# Mutating a nanobody against an anti-sigma regulatory factor

A glutamate on one strand of the target, an anti-sigma regulatory factor from Eubacteriales, meets the starting nanobody through both its charge and its hydrogen bonds. Around it lie hydrophobic and polar strand residues, with a helix nearby. All structures and outcomes here are computed predictions, untested by experiment.

Target: MKSADTVSLCIPLKAEYVSVVRLTASGVASRAGFDIDSIEDIKVALSEVLGKIIENQPSIDRINIDFVLQGDGISVNIDIPESIPDLFNNEEDKFALAIIKSLMDDMEMIRQDHIVITMVKKLGKAV

Starting binder: QVQLQESGGGLVQPGGSLRLSCAASGFTFGLHIMSWVRQAPGKGLEVVSDITNNGRTTYYADSVRGRFTISRDNAKNTLYLQMNSLKPEDTAVYYCAKRKISISGLDYGYRGPGTQVTVSS

In silico complex, binder last:
Amino acid sequence: MKSADTVSLCIPLKAEYVSVVRLTASGVASRAGFDIDSIEDIKVALSEVLGKIIENQPSIDRINIDFVLQGDGISVNIDIPESIPDLFNNEEDKFALAIIKSLMDDMEMIRQDHIVITMVKKLGKAV
Amino acid sequence: QVQLQESGGGLVQPGGSLRLSCAASGFTFGLHIMSWVRQAPGKGLEVVSDITNNGRTTYYADSVRGRFTISRDNAKNTLYLQMNSLKPEDTAVYYCAKRKISISGLDYGYRGPGTQVTVSS
């Protein structure tokens, strides 16, 4: 009911590992009771975000992703231990940002000496 | 509706300590990044500190690093700021904020009414 579970990944920051993140998201979201459409929304949003991170070619070789289940939703935290000044901070990223925001209920960001992106999807309340 | 209520401010001498609290309601607190921001007299808003939903990652402004500690208790829907070694330049209204992404910088769509901290001899 109120218990919070976290599933954590630490993976190489390479395009070929995006599929591992998507598979994990599918499994975690399915257990949380999300429907097929919502699971697909989460997976697409993750692909957009990770794609933009990889395009920016950060110097780190690994990335941490936390799937946080609590209450009526899921949060996905993507933690990048380095500054990426241009990530979602330029005209070219506005379209990707709009896509992500149309798929997820909230998107939040710490933009300082390192980047944390948090995307929130709320579980539907219908029967 | 998102509701945030700060408390714990007051008058304190330089070198003193205060602990701010923020009670949150109207949303699932444990799913969201939370922030402390402050506004000194005649200045704009400054991010003091950020904390992720699971508490794993924190950020501090350079002016407070090593002196302030952000924390949260998700079971109690409460955000905290422990402020030690306070200086007169820490004098400000302190706001609890729920983050909102912005291309152009800081955009805190939800803030409480704030709590005044005054550091003075």

That glutamate is target E108, which touches the binder loops CDR1 and CDR3. Each variant is made from the template, the best design so far, and compared with it. Mutations are always in the binder.

## D50S, N53D and T57R

In CDR2, D50 rests on target I110, N53 hydrogen-bonds to target S75 and N77, and T57 to target D79. What if all three change charge?

The variant is a far poorer predicted binder. It has no reliable pose, so no single mutation can be blamed.

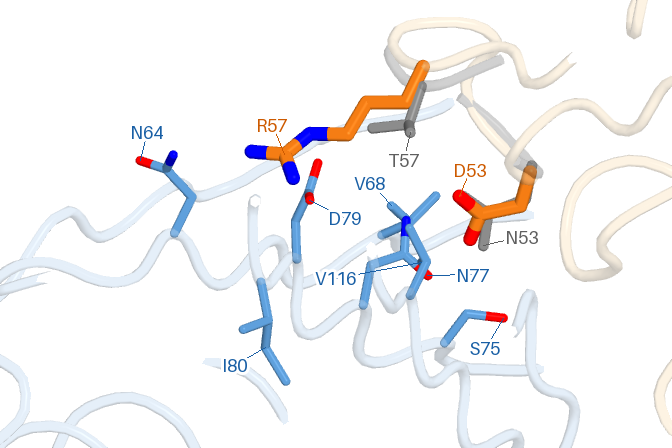
N53D and T57R laid onto the template's pose near target S75, N77 and D79, with old side chains gray, new ones orange and target residues blue. Here and below, any dashes link polar atoms that lie close in one sampled model; some don't hold up in repeat predictions, and the text doesn't count them.

## G30I and L31I

In CDR1, G30 grazes target V68 and Q70, while L31 nestles among target Q70, G73, I74, S75 and V120. How do isoleucines fare here?

Predicted affinity is much lower, and the binder's placement is uncertain. Branching close to the backbone may disturb the loop's fit at either position.

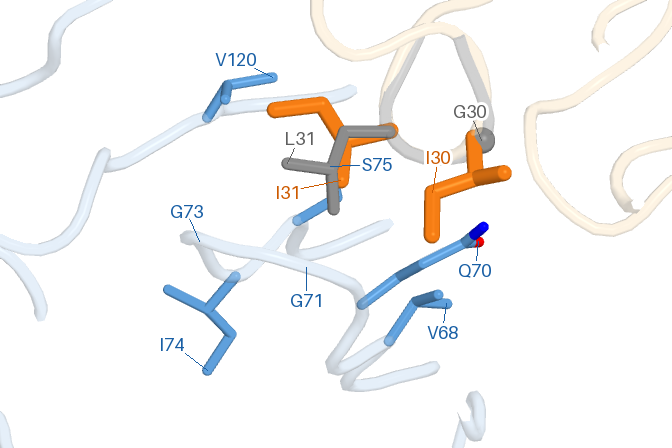
G30I and L31I laid onto the template's pose near target Q70, I74 and V120.

## N54Y, R56S and Y59R

In CDR2, N54 hydrogen-bonds to target D66, R56 forms a salt bridge with it, and Y59 bonds to target Q112. What does replacing them do?

The modelled interaction gets weaker, with no dependable pose. Removing the partners of target D66 is one possible cause.

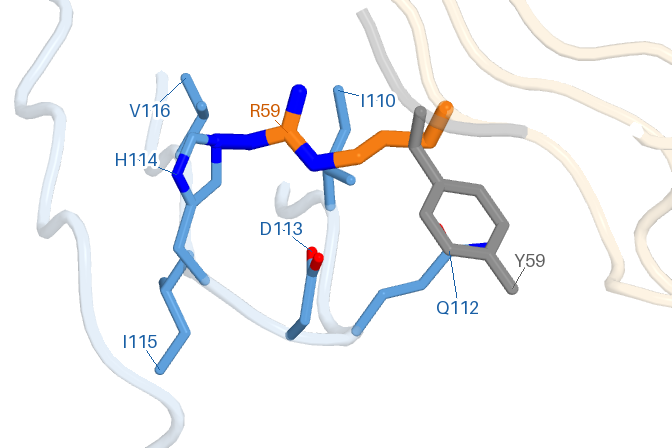
Y59R beside target I110, Q112 and H114.

## T28S and T57I

T28 in CDR1 touches target Q70 and hydrogen-bonds to D72, while T57 bonds to target D79 and touches H114 and V116. What happens without these threonines?

Predicted affinity is about the same, and the template stays. S28 keeps its bond but leaves target Q70, and I57 trades its bond for packing. New backbone bonds to target Q70 and K101 may offset the losses.

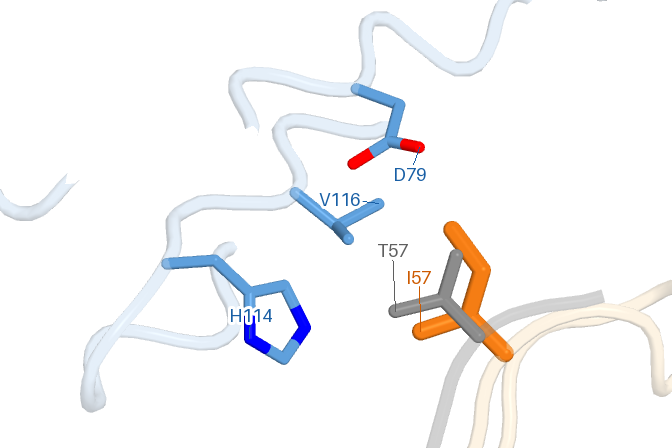
T57I among target D79, H114 and V116.

## L31I, N54F, R56F and I101P

L31 lies against target I74 and V120, N54 and R56 engage target D66, and I101 in CDR3 touches target M107 and M109. What comes of mutating all three loops?

The result is a large predicted loss, with no settled pose. Phenylalanines cannot pair with an aspartate's charge, and proline lacks a backbone NH, but their shares of the loss are unknown.

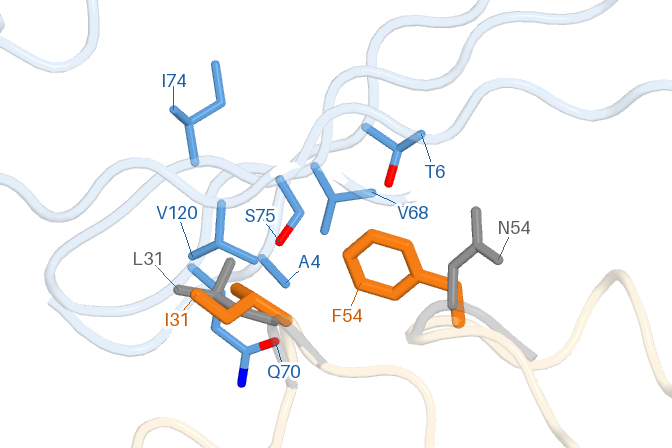
L31I and N54F laid onto the template's pose near target V68, I74 and V120.

## G30P and K98A

G30 skims target V68 and Q70, and K98 in CDR3 forms salt bridges with target D106 and E108. How do proline and alanine compare?

The modelled interaction gets much weaker, and no clear pose emerges. Losing the charge pairing could explain this, as could stiffening CDR1.

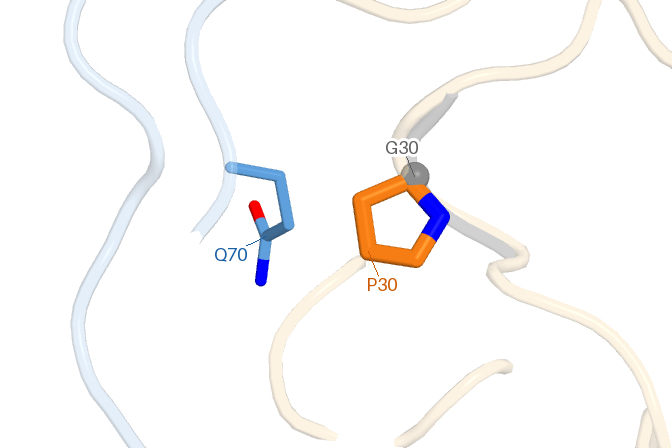
G30P next to target Q70.

## H32K

H32 in CDR1 sits against target D106, E108 and V120, hydrogen-bonding to E108. What does a lysine do beside these acids?

It makes a far poorer predicted binder, with no trustworthy placement. The ring's shape and bonding geometry probably matter more than positive charge.

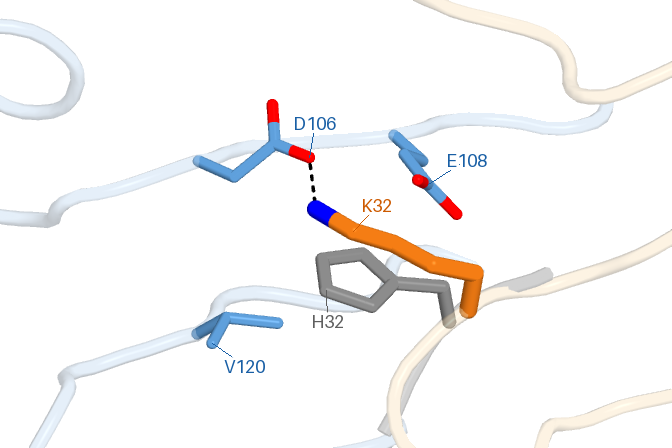
H32K with target D106, E108 and V120.

## K100Q

K100 in CDR3 has no steady contact with the target. Does a glutamine change anything?

Predicted affinity is higher, and K100Q joins the template. Q100 only brushes target M107, while binder Y59 shifts its hydrogen bond from target Q112 to H114. These contacts do not clearly explain the gain.

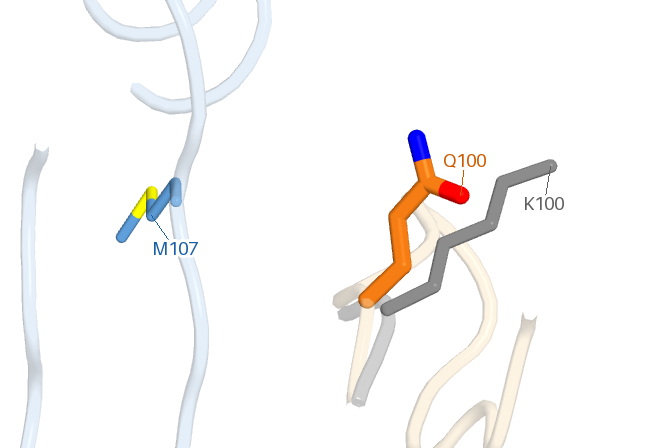
K100Q near target M107.

## I101L, I103V and S104E

In CDR3, I101 touches target L97, M107 and M109, I103 touches target K94, and S104 has no steady partner. What follows from reshaping this stretch and adding an acid?

The modelled interaction gets stronger, and all three mutations are carried forward. L101 keeps the same contacts, V103 rests on target L97 and A98, and E104 forms a salt bridge with target K94. That bridge may help, though it is not tested alone.

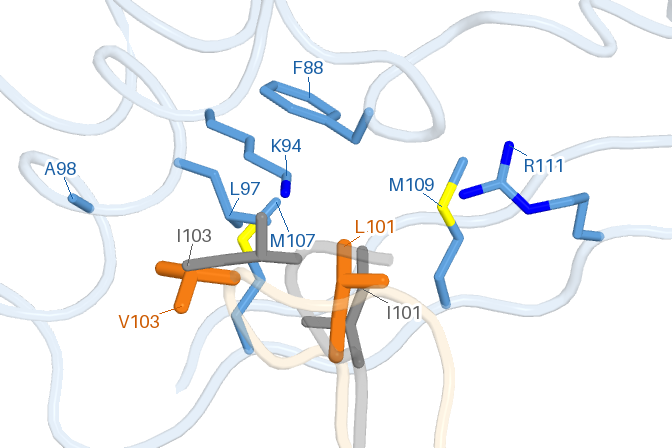
I101L and I103V near target L97, A98, M107 and M109.

## T52S, L101I, S102G and V103I

T52 in CDR2 touches target V116. L101 lies on target L97, M107 and M109, S102 grazes target L97 and K101, and V103 meets target L97 and A98. What if the isoleucines return and the other two shrink?

This is a better predicted binder and becomes the template. I101 keeps the methionines and its backbone bonds, I103 touches target A98, and S52 and G102 make only light contact. Glycine may let CDR3 settle more easily, but the contacts leave the cause open.

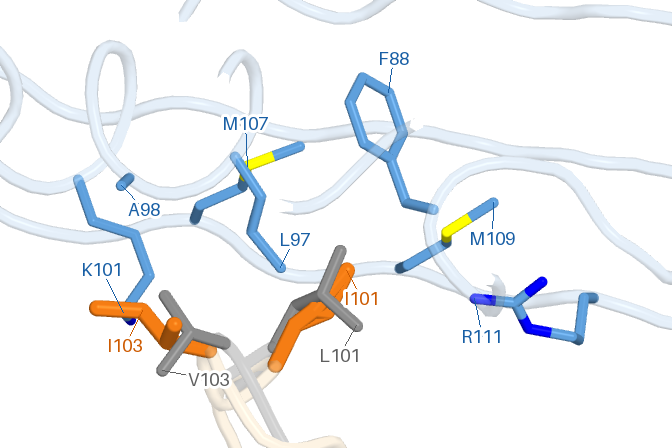
L101I and V103I near target A98, M107 and M109.

## Q100E and E104T

Q100 now hydrogen-bonds to target K101 and D106, and E104 pairs with target K94. What happens when the negative charge moves to position 100?

Predicted affinity is far lower. E100 sits close to the like-charged target D106, and T104 has no steady contact. Repulsion and the missing salt bridge may both contribute.

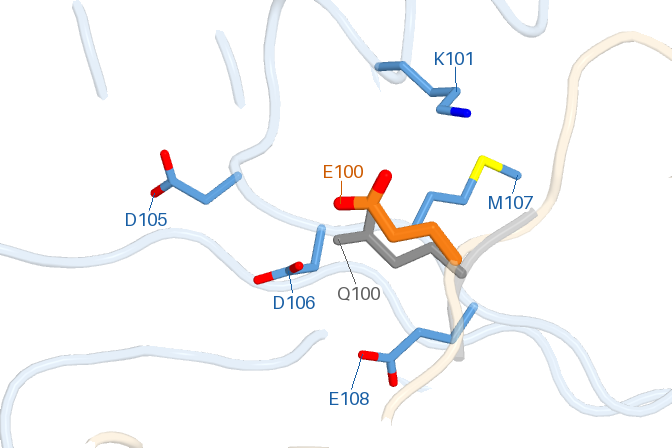
Q100E beside target K101, D105 and D106.

## N53Q and R99Y

N53 hydrogen-bonds to target N77, and R99 in CDR3 lightly touches target E108 and M109. How do a longer amide and an aromatic ring fare?

Together they bring a large predicted loss. Q53 bonds to target S75 and T118 and Y99 stays peripheral, but CDR1 loses packing against target V68 and M109. The new bonds may come at the expense of that loop's fit.

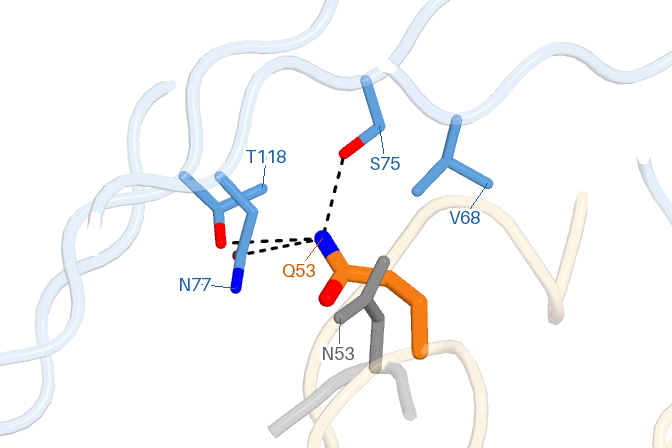
N53Q among target S75, N77 and T118.

## I101H

I101 rests on target M107 and M109, and its backbone bonds to target K101 and M107. What does histidine do here?

The modelled interaction gets far weaker. H101 turns to target K101 and D106, binder G102 takes over the backbone pairing, and binder Q100 loses hydrogen bonds. The polar ring seems ill suited to the methionines, shifting the loop along the strand.

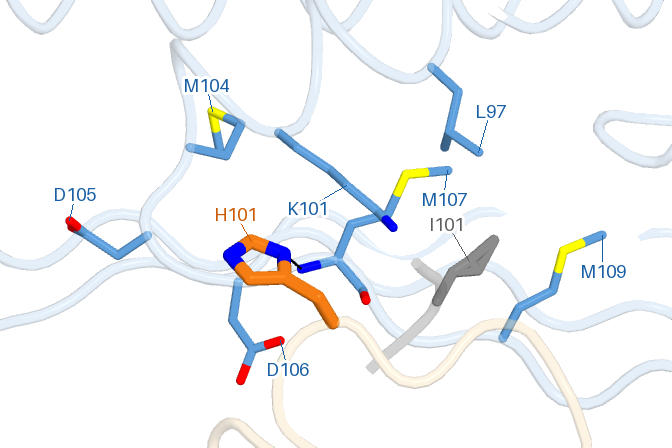
I101H with target K101, D106, M107 and M109.

## T28S

T28 touches target Q70 and hydrogen-bonds to D72. What does serine do on its own?

Predicted affinity is lower. S28 keeps the bond but loses the packing, which suggests a role for threonine's methyl group. Earlier, T57I or the different template may have masked this cost.

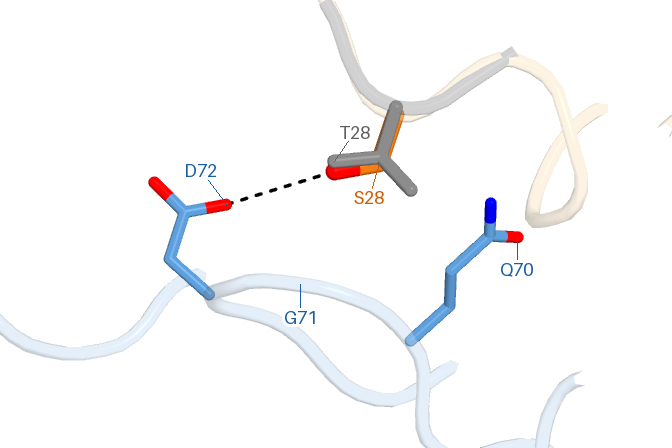
T28S beside target Q70 and D72.

## I51L and R99L

I51 in CDR2 just reaches target I110, and R99 skims target E108 and M109. What do leucines bring?

They bring a predicted gain, and both enter the template. L51 still grazes target I110 and L99 brushes target M107 and E108, so direct contacts offer little explanation.

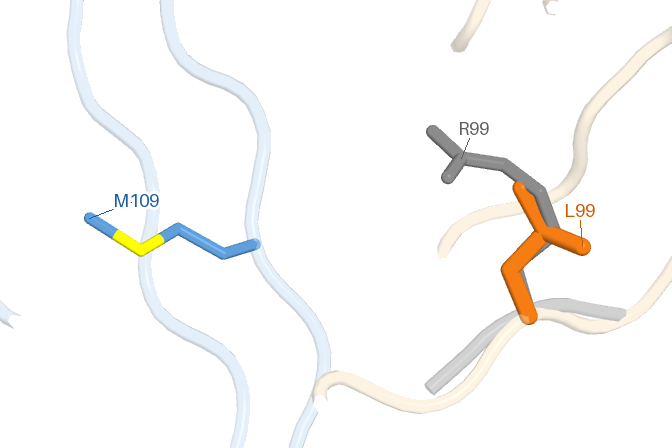
R99L near target M109.

## I33L

I33 in CDR1 lies against target E108, M109, I110 and T118, with a backbone bond to E108. How does its isomer compare?

The variant is a poorer predicted binder. L33 keeps the same partners, so the difference may lie in finer shape or in isoleucine's preference for an extended backbone.

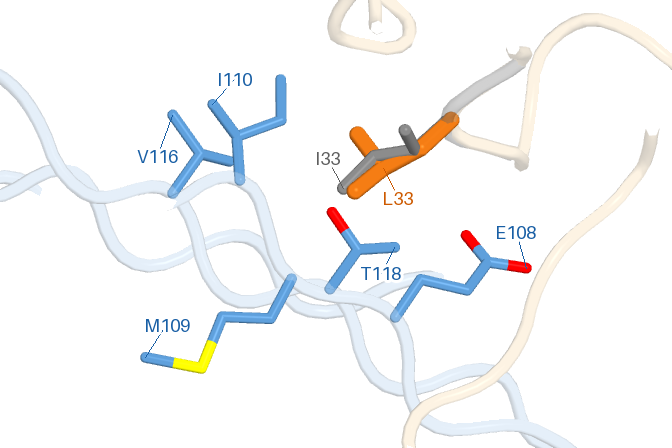
I33L among target E108, M109, I110 and T118.

## T58I

T58 in CDR2 makes slight contact with target I110 and Q112. What if it becomes hydrophobic?

The modelled interaction gets weaker. I58 only grazes target Q112, and binder N53 loses its bond to target N77, hinting at an indirect effect on the loop.

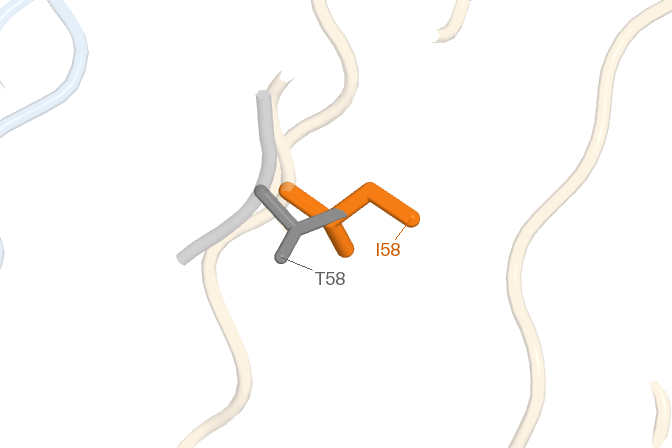
T58I, with no target residue close enough to be drawn.

## What does this target want from a binder?

The best design carries I51L, T52S, R99L, K100Q, S102G and S104E, and is a far better predicted binder than the start.

Its sequence: QVQLQESGGGLVQPGGSLRLSCAASGFTFGLHIMSWVRQAPGKGLEVVSDLSNNGRTTYYADSVRGRFTISRDNAKNTLYLQMNSLKPEDTAVYYCAKLQIGIEGLDYGYRGPGTQVTVSS

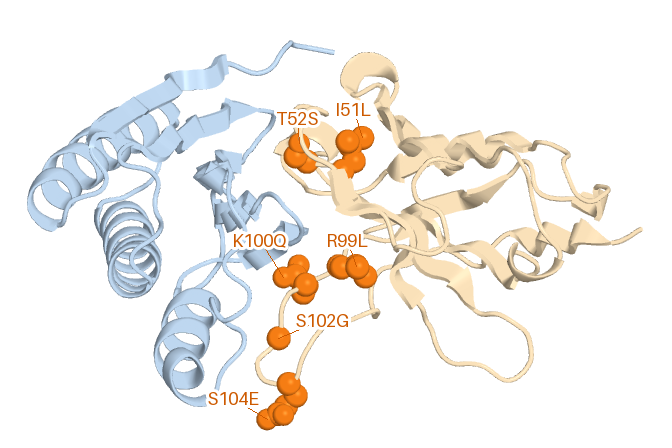
The whole final complex, with the target pale blue, the binder pale orange and side chains that differ from the start as orange spheres.

The predictions favor keeping CDR1 intact: threonine at 28 against target Q70, leucine at 31 by target I74 and V120, and histidine at 32 and isoleucine at 33 around target E108. In CDR2, the best design keeps the short amide N53 at target N77, with T57 on target H114 and V116 and Y59 on target Q112.

In CDR3, they favor positive K98 and neutral, polar Q100 at target D106. Position 101 suits an aliphatic residue that covers target M107 and M109 and pairs with that strand's backbone. I103 lies along the target helix, and an acid at 104 may help near target K94.

The predictions argue against lysine at 32, histidine at 101, and even the modest mutations T28S, I33L and T58I. An acid at 100, prolines in the loops, L31I and replacements of N53 also look unfavorable, though each is tested only alongside other mutations.